# Redesigning a Nanobody Interface on a Helix-Turn-Helix Domain

Target, the resolvase HTH domain-containing protein from *Acinetobacter*: MSGQPVPLEKLFKQMAETMQAEQNKFDQAVYQSASPTQKKRMLQNCYDNGIKVPDISKKTGVPESTIYSKIKTRGKK

Starting nanobody: QVQLVESGGGLVQAGGSLRLSCAASGRDISGFMMGWFRQAPGKEREFVAAIDDGDGDTYYADSVKGRFTISRDNAKNTVYLQMNSLKPEDTAVYYCAARPTFYVRETRDTIVYWGQGTQVTVSS

Co-folded model of the target and the binder:
Amino acid sequence: MSGQPVPLEKLFKQMAETMQAEQNKFDQAVYQSASPTQKKRMLQNCYDNGIKVPDISKKTGVPESTIYSKIKTRGKK
Amino acid sequence: QVQLVESGGGLVQAGGSLRLSCAASGRDISGFMMGWFRQAPGKEREFVAAIDDGDGDTYYADSVKGRFTISRDNAKNTVYLQMNSLKPEDTAVYYCAARPTFYVRETRDTIVYWGQGTQVTVSS
């Protein structure tokens, strides 16, 4: 609908959200195609490379609690 | 800043084979996860295969496992999809895609780069 102009700031935010959503869909497809062994390795490698668990969750579609159950964190036992 | 150009599509009879190529330019594909997606008329684009950089880990949709093989040649800046035992349901436009490797915490580039596609038609 063209009844009101979209502020430039909002347009940039919408573009960034669209790009991130597209990347997440790509990553989720890759993760879902992976074997169980590959999935565990993918989550651990993301963590070891410094990706925060909430972002790993967005990247893979996996709930945060599940991620914590599958990886070894620094300072954990 | 990555341009991707697919080639190798065409018309082939069921049971046949095709090899798709994706030539990249603008940037070296080192550090990128490369993938193939496909889209049949009236359907959403679907994942086919991906290959990460490094150890060359590969990922395949269930519908193509055992029939398709993805590979990469970083020296030629090119990604390949070998498609064997083709079926009519493989008919689609095949798109090459690139994004930074799955595990890199690099934040400079969040864009998925797409090629323009190459048509694959599998006749019964």
């Amino acid at each position: 609908m063209s009844g009101q102009p979209v502020p430039l700031e909002k347009l940039f935010k919408q573009m960034a959200e669209t790009m991130q959503a597209e990347q997440n869909k790509f990553d989720q497809a890759v993760y879902q195609s992976a074997s169980p062994t590959q999935k565990k390795r993918m989550l651990q490698n993301c963590y070891d490379n410094g990706i925060k668990v909430p972002d790993i969750s967005k990247k893979t579609g996996v709930p945060e609690s599940t991620i914590y159950s599958k990886i070894k964190t620094r300072g954990k036992k | 800043q990555v341009q991707l150009v697919e080639s190798g599509g065409g018309l082939v009879q069921a049971g046949g084979s095709l090899r798709l190529s994706c030539a990249a330019s603008g940037r070296d594909i080192s550090g990128f996860m490369m993938g193939w997606f496909r889209q049949a008329p009236g359907k959403e684009r679907e994942f086919v295969a991906a290959i990460d950089d490094g150890d060359g880990d590969t990922y395949y949709a269930d519908s193509v496992k055992g029939r398709f093989t993805i590979s990469r040649d970083n020296a030629k800046n090119t990604v390949y999809l070998q498609m064997n035992s083709l079926k009519p349901e493989d008919t689609a436009v095949y798109y090459c895609a690139a994004r930074p490797t799955f595990y890199v915490r690099e934040t400079r580039d969040t864009i998925v780069y797409w090629g323009q596609g190459t048509q694959v038609t599998v006749s019964s």

Nanobody residues are numbered sequentially along the chain shown. The target site is mostly helical. Its greasy patch includes F26, A29, V30 and M42, with C46 nearby and I51 in a loop. Charged residues surround it: E22, D27, R41 and K59. In the starting nanobody, M33, F37 and F47 cover F26 and V30, while D57 forms a salt bridge with the target's R41. The third loop (CDR3) supplies most of the remaining contacts.

All structures and binding outcomes here are computer predictions; none has been measured. Each candidate is compared with the current lead, which at first is the starting nanobody.

## 1. Positions 59, 99, 102 and 103

This candidate carries Y to L at position 59 in CDR2, and in CDR3 R to N at 99, F to K at 102 and Y to V at 103. In the lead, Y59 touches the target's V30, A34, Q38 and M42. R99 pairs with D27, F102 covers M42 and C46, and Y103 reaches M42 and N45.

Predicted binding is far weaker, so the lead stays. The model finds no settled placement, and new contacts cannot be read. Losing aromatic surface at three positions may contribute, but the four effects cannot be separated.

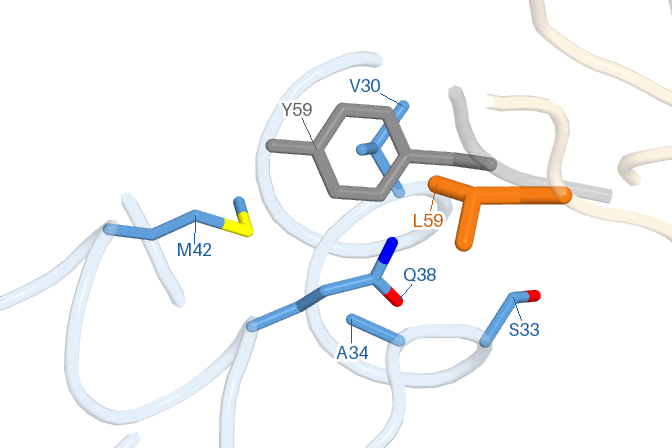
Close-up of Y to L at position 59, old side chain gray, new one orange, and the target's V30, S33, A34, Q38 and M42 blue. Dashes in these pictures mark polar contacts in a single prediction; the description keeps to bonds found in a majority of the models.

## 2. Position 99

Here the only substitution is R to P at position 99. R99 lies against the target's F26 and forms a salt bridge with D27, though it also sits near the like-charged K59.

The candidate is much less likely to bind, by the model, and is set aside. Its placement is again unsettled. Proline has no charge to pair with D27, which probably matters.

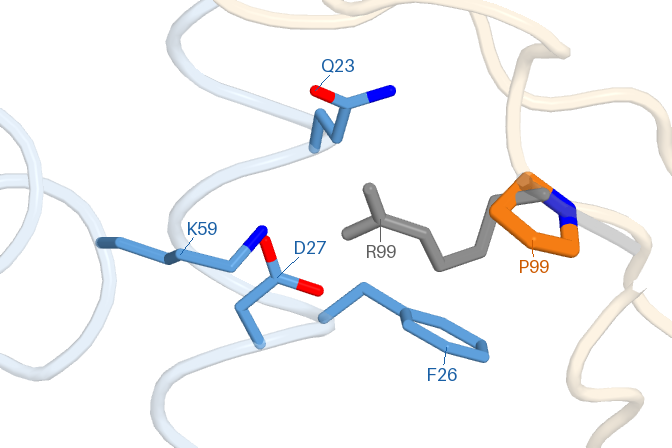
Close-up of R to P at position 99, laid onto the earlier design's pose, with the target's Q23, F26, D27 and K59.

## 3. Position 102

F to I at position 102 is tested alone. F102 touches the target's D27, M42, C46, K59 and T60, and its backbone hydrogen-bonds to K59.

Predicted binding is essentially unchanged, and the lead is kept. I102 still meets D27, M42 and K59 and keeps the backbone hydrogen bond, but loses C46 and T60. Isoleucine is also greasy, which may be why the swap is tolerated.

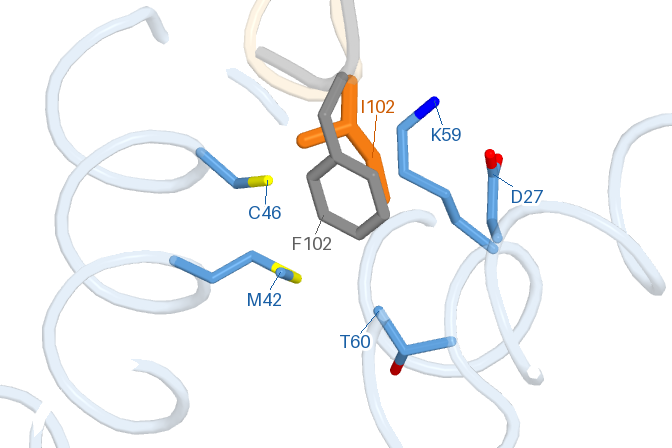
Close-up of F to I at position 102, with the target's D27, M42, C46, K59 and T60.

## 4. Positions 59, 99, 100 and 109

The substitutions are Y to M at position 59, R to N at 99, P to I at 100 and D to E at 109. Y59 and R99 make the contacts already described; P100 has no steady contact, and D109 only comes near the target's Q23.

This combination is expected to reduce affinity greatly, so the lead stands. M59 keeps V30 and A34 but loses Q38 and M42. N99 swaps the salt bridge with D27 for a hydrogen bond. Either loss could matter; the set does not say which.

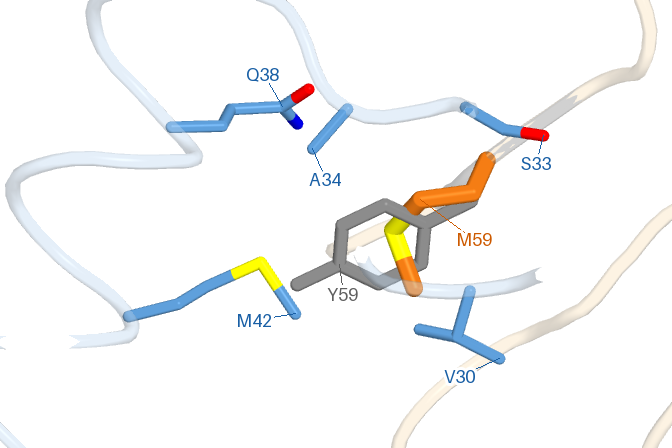
Close-up of Y to M at position 59, with the target's V30, S33, A34, Q38 and M42.

## 5. Position 35

G to D at position 35, in CDR1, is the sole substitution. G35 sits close to the target's F26 without a firm contact.

The change is predicted to diminish binding, and the lead remains. D35 makes no steady contact itself, while neighboring M33 loses F26 and V112 loses Q23. W114 gains F26, without rescuing the result. A negative charge is probably unwelcome beside this greasy residue.

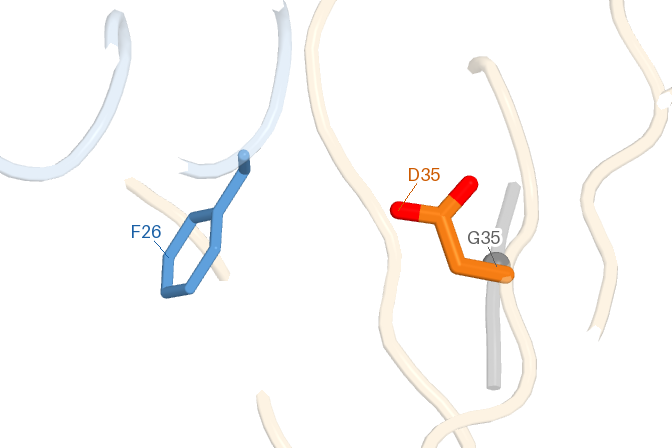
Close-up of G to D at position 35, with the target's F26.

## 6. Position 59

Now Y to R at position 59 stands alone. The tyrosine touches the target's V30, A34, Q38 and M42.

By the model, this candidate is less likely to bind, and it is not carried forward. R59 keeps V30, A34 and M42 but loses Q38; elsewhere, W114 loses its hydrogen bond to E22. Arginine's charge probably suits this largely greasy pocket less well than tyrosine's ring.

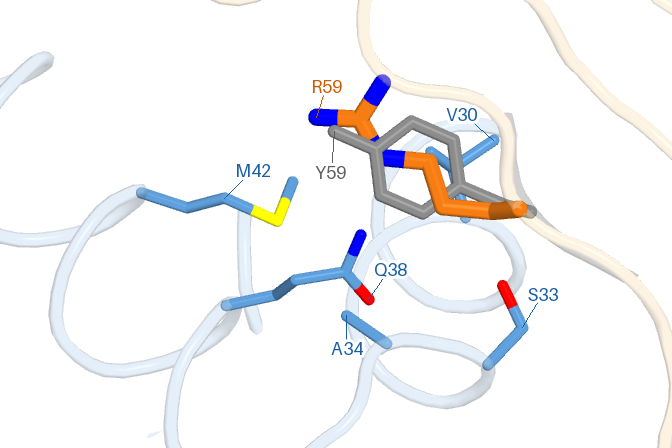
Close-up of Y to R at position 59, with the target's V30, S33, A34, Q38 and M42.

## 7. Position 100

P to I at position 100 is made by itself. P100, in CDR3, has no steady contact with the target.

Predicted binding is stronger, and this candidate becomes the current lead. I100 makes no steady contact either, and F102 even loses its backbone hydrogen bond to K59. The contacts do not explain the gain.

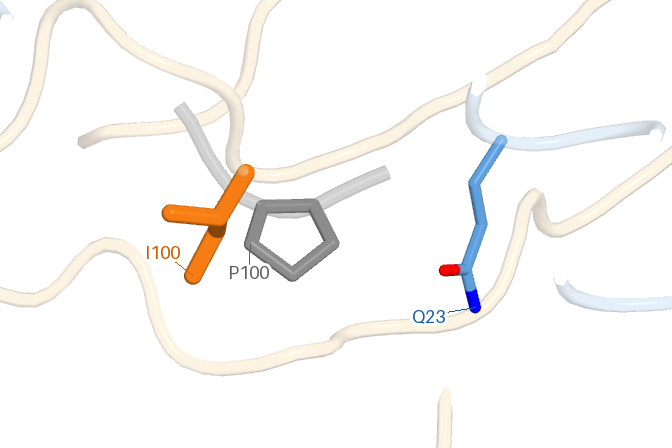
Close-up of P to I at position 100, with the target's Q23.

## 8. Positions 58, 59, 102 and 103

Onto the new lead go T to N at position 58, Y to W at 59, F to I at 102 and Y to E at 103. T58 makes a backbone hydrogen bond to the target's Q38, Y59 fills its usual pocket, F102 touches D27, M42 and C46, and Y103 touches M42 and N45.

The model expects a large drop in affinity, so the lead holds. No reliable placement emerges. A negative charge at 103, facing M42, is one plausible problem among four changes.

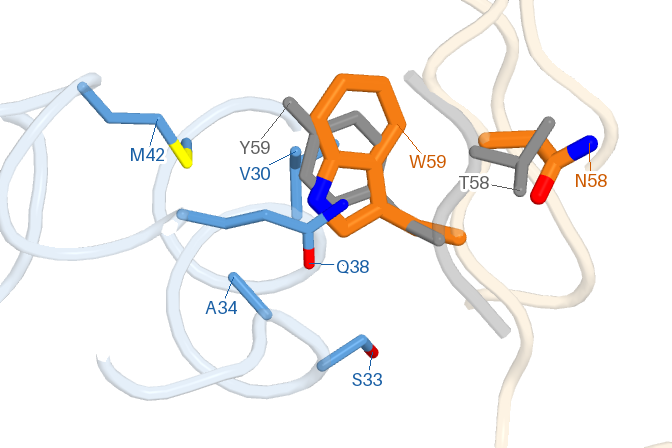
Close-up of T to N at position 58 and Y to W at position 59, with the target's V30, S33, A34, Q38 and M42.

## 9. Position 103

Y to V at position 103 is isolated here. In the lead, Y103 rests against the target's M42 and N45.

Predicted binding is weaker, and the lead does not change. V103 keeps N45 but loses M42. The smaller side chain probably offers too little surface.

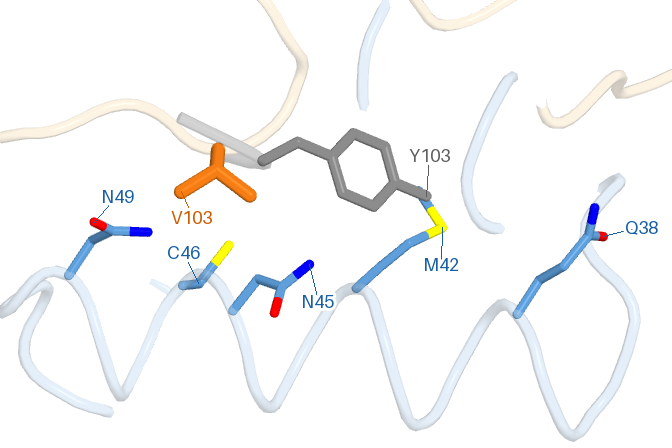
Close-up of Y to V at position 103, with the target's Q38, M42, N45, C46 and N49.

## 10. Positions 33, 99, 104 and 105

This set combines M to L at position 33, R to K at 99, V to L at 104 and R to P at 105. M33 touches the target's F26; R99 touches Q23 and F26 and pairs with D27. V104 makes a backbone hydrogen bond to N49, and R105 is merely near N49.

The combination is predicted to boost binding, and it becomes the current lead. L33 covers both F26 and V30, K99 preserves the salt bridge, and P105 gains I51. L104 gives up the hydrogen bond, while F102 gains Y31 and a backbone hydrogen bond to K59. Better greasy coverage may help, but credit cannot be assigned to any one substitution.

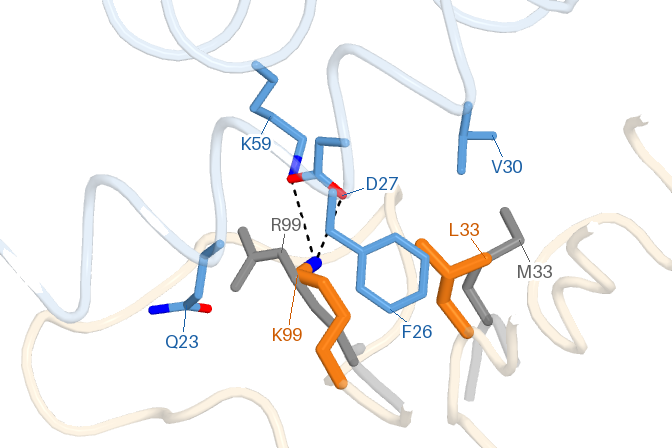
Close-up of M to L at position 33 and R to K at position 99, with the target's Q23, F26, D27, V30 and K59.

## 11. Positions 103, 104, 105 and 107

The substitutions are Y to W at position 103, L to R at 104, P to E at 105 and T to L at 107. Y103 touches the target's M42, N45 and C46, with a backbone hydrogen bond to N49. P105 covers I51; L104 and T107 have only marginal contacts.

Affinity is expected to fall sharply, and the lead is retained. W103 loses M42 and the hydrogen bond, and E105 only skirts I51 and K59. Charge replacing greasy surface near I51 may hurt, though the changes are entangled.

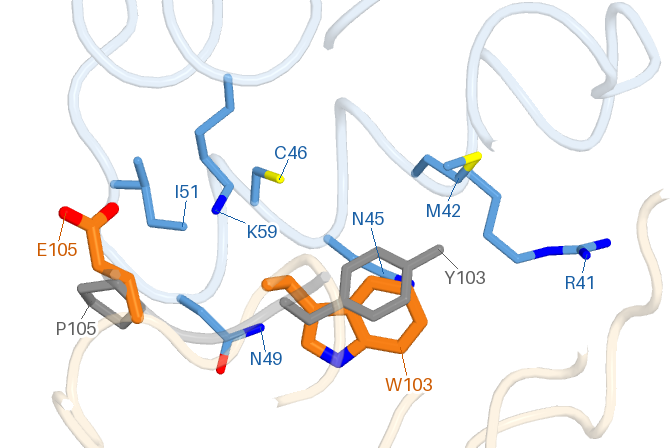
Close-up of Y to W at position 103 and P to E at position 105, with the target's R41, M42, N45, C46, N49, I51 and K59.

## 12. Positions 35, 102, 103 and 111

Here come G to F at position 35, F to M at 102, Y to R at 103 and I to P at 111. G35 lies near the target's F26, F102 and Y103 cover M42 and C46, and I111 touches M19.

The candidate is far less likely to bind, by the model; the lead survives. F35 does reach F26 and V30, but L33 and A97 lose F26, and F47 loses V30. M102 loses C46, and R103 loses both M42 and C46. The bulky F35 may be displacing its neighbors' contacts.

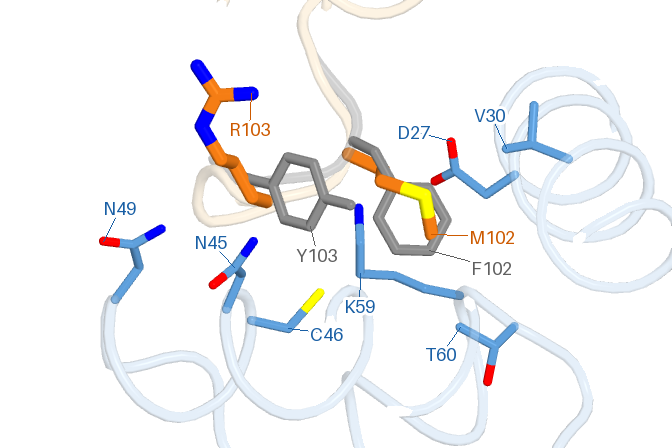
Close-up of F to M at position 102 and Y to R at position 103, with the target's D27, V30, N45, C46, N49, K59 and T60.

## 13. Positions 33, 35, 105 and 107

This candidate has L to I at position 33, G to R at 35, P to F at 105 and T to V at 107. L33 covers the target's F26 and V30, P105 meets I51, and G35 and T107 lie near F26 and Q23 respectively.

Predicted binding is much weaker, leaving the lead in place. No settled placement is found. A bulky charge at 35, close to F26, is a likely contributor, but not an isolated one.

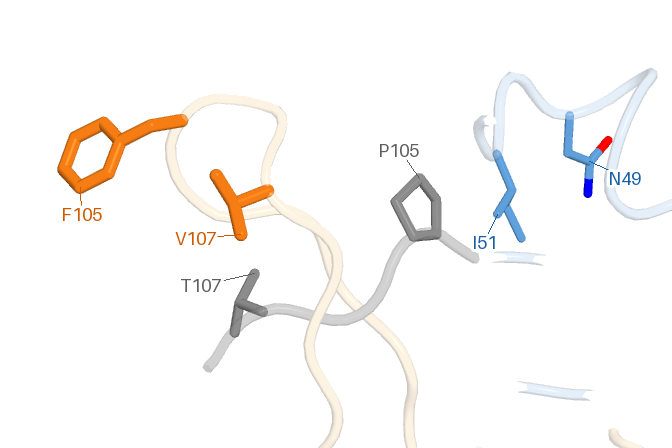
Close-up of P to F at position 105 and T to V at position 107, laid onto the earlier design's pose, with the target's N49 and I51.

## 14. Positions 57, 99, 102 and 112

The four substitutions are D to P at position 57, K to Y at 99, F to G at 102 and V to Y at 112. D57 pairs with the target's R41 and hydrogen-bonds to Q38, K99 pairs with D27, F102 spans D27 to K59, and V112 touches E22, Q23 and F26.

A large loss of affinity is predicted, and the lead is unchanged. The placement is too uncertain to read. Two residues that form salt bridges lose their charge, and glycine removes the ring at 102; any of these could contribute.

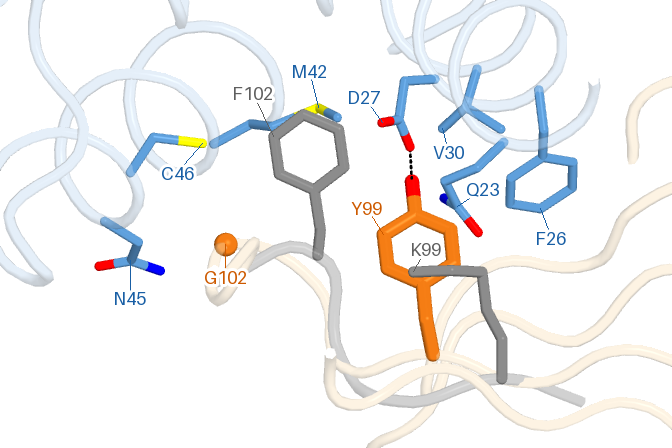
Close-up of K to Y at position 99 and F to G at position 102, with the target's Q23, F26, D27, V30, M42, N45 and C46.

## 15. Position 103

Y to V at position 103 returns, alone, on the present lead. Y103 now touches the target's M42, N45 and C46 and makes a backbone hydrogen bond to N49.

The substitution is again predicted to diminish binding, so it is dropped. V103 shifts to D27, C46 and K59, losing M42, N45 and the hydrogen bond. E106 also loses its salt bridge with K59. As before, valine probably supplies too little surface.

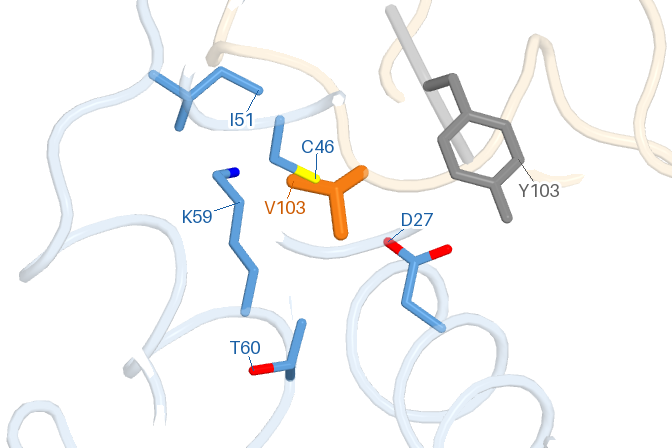
Close-up of Y to V at position 103, the old binder laid onto the new pose, with the target's D27, C46, I51, K59 and T60.

## 16. Positions 59, 102, 106 and 111

The substitutions are Y to W at position 59, F to R at 102, E to Q at 106 and I to V at 111. Y59 and F102 cover greasy target surface, E106 forms a salt bridge with K59, and I111 touches M19.

The model expects far poorer binding, and the lead persists. No dependable placement results. R102 brings positive charge toward K59 while Q106 gives up the negative charge that paired with it, a plausible double cost.

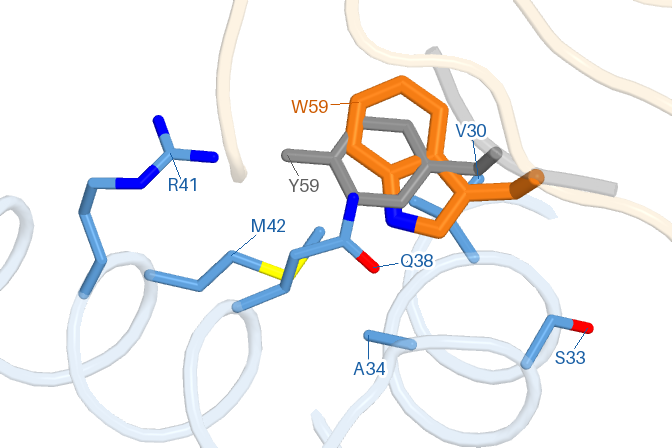
Close-up of Y to W at position 59, with the target's V30, S33, A34, Q38, R41 and M42.

## 17. Positions 100, 102, 109 and 111

This set has I to P at position 100, F to E at 102, D to E at 109 and I to K at 111. I100 is only near the target's Q23, F102 makes broad contact, D109 has no steady contact, and I111 touches M19.

Predicted binding drops heavily; the lead is kept. All four new residues end up merely near Q23, and L33, F47 and Y103 each lose a contact. Replacing greasy F102 and I111 with charged residues probably weakens the fit.

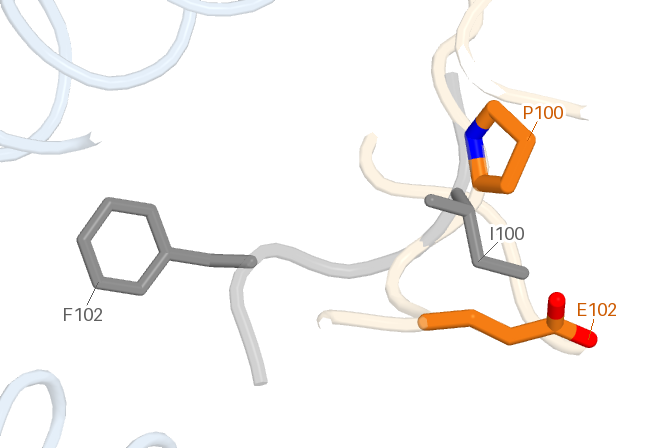
Close-up of I to P at position 100 and F to E at position 102, the old binder laid onto the new pose, with no target residue close enough to be drawn.

## 18. Position 105

P to R at position 105 is tested alone. In the lead, P105 rests against the target's I51.

The change is expected to reduce affinity, and the candidate is rejected. R105 hovers near G50, I51 and K52 without firm contact, and F102 loses Y31. A charged side chain probably suits greasy I51 less well than proline.

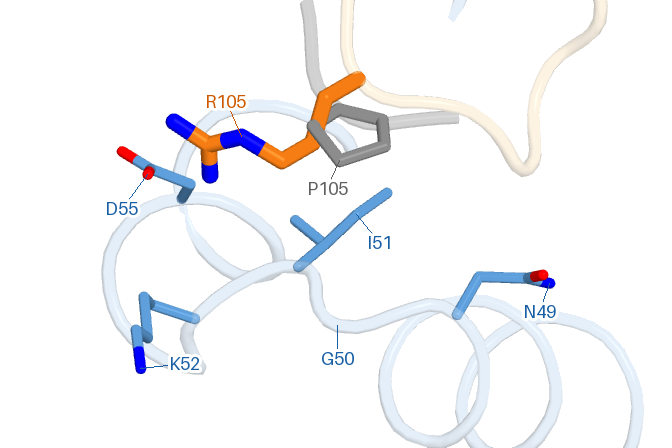
Close-up of P to R at position 105, with the target's N49, G50, I51, K52 and D55.

## The final design

The overall best is the lead from trial 10, whose predicted binding is far stronger than the starting nanobody's. It carries L33, K99, I100, L104 and P105.

Final nanobody: QVQLVESGGGLVQAGGSLRLSCAASGRDISGFLMGWFRQAPGKEREFVAAIDDGDGDTYYADSVKGRFTISRDNAKNTVYLQMNSLKPEDTAVYYCAAKITFYLPETRDTIVYWGQGTQVTVSS

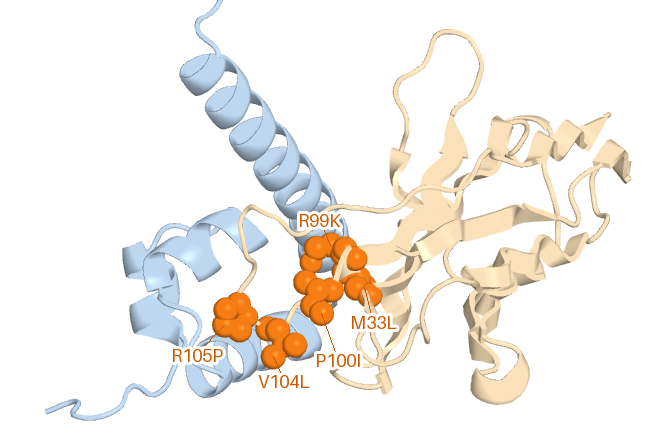
The whole final complex, target pale blue and nanobody pale orange, with side chains that differ from the start as orange spheres.

## What this target wants from a binder

The predictions favor a greasy center with charges placed at its edge. L33, F37 and F47 cover the target's F26 and V30, and Y59 extends that cover to M42. Tyrosine is the safest choice at 59: arginine alone weakens predicted binding, while leucine, methionine and tryptophan appear only in failing combinations.

In CDR3, Y103 deserves protection, since valine alone is unfavorable on two different leads. Position 102 favors a greasy residue: isoleucine alone is neutral, while the charged replacements were tested only in groups. Proline at 105 is preferred over arginine in the present lead, and small, uncharged glycine at 35 over aspartate.

For charge, the predictions favor a positive residue at 99 to pair with the target's D27; proline there is strongly unfavorable, and lysine sits in the best design. D57 opposite R41 and E106 opposite K59 look worth keeping, though neither was tested alone. Isoleucine at 100 helps for reasons the contacts do not show.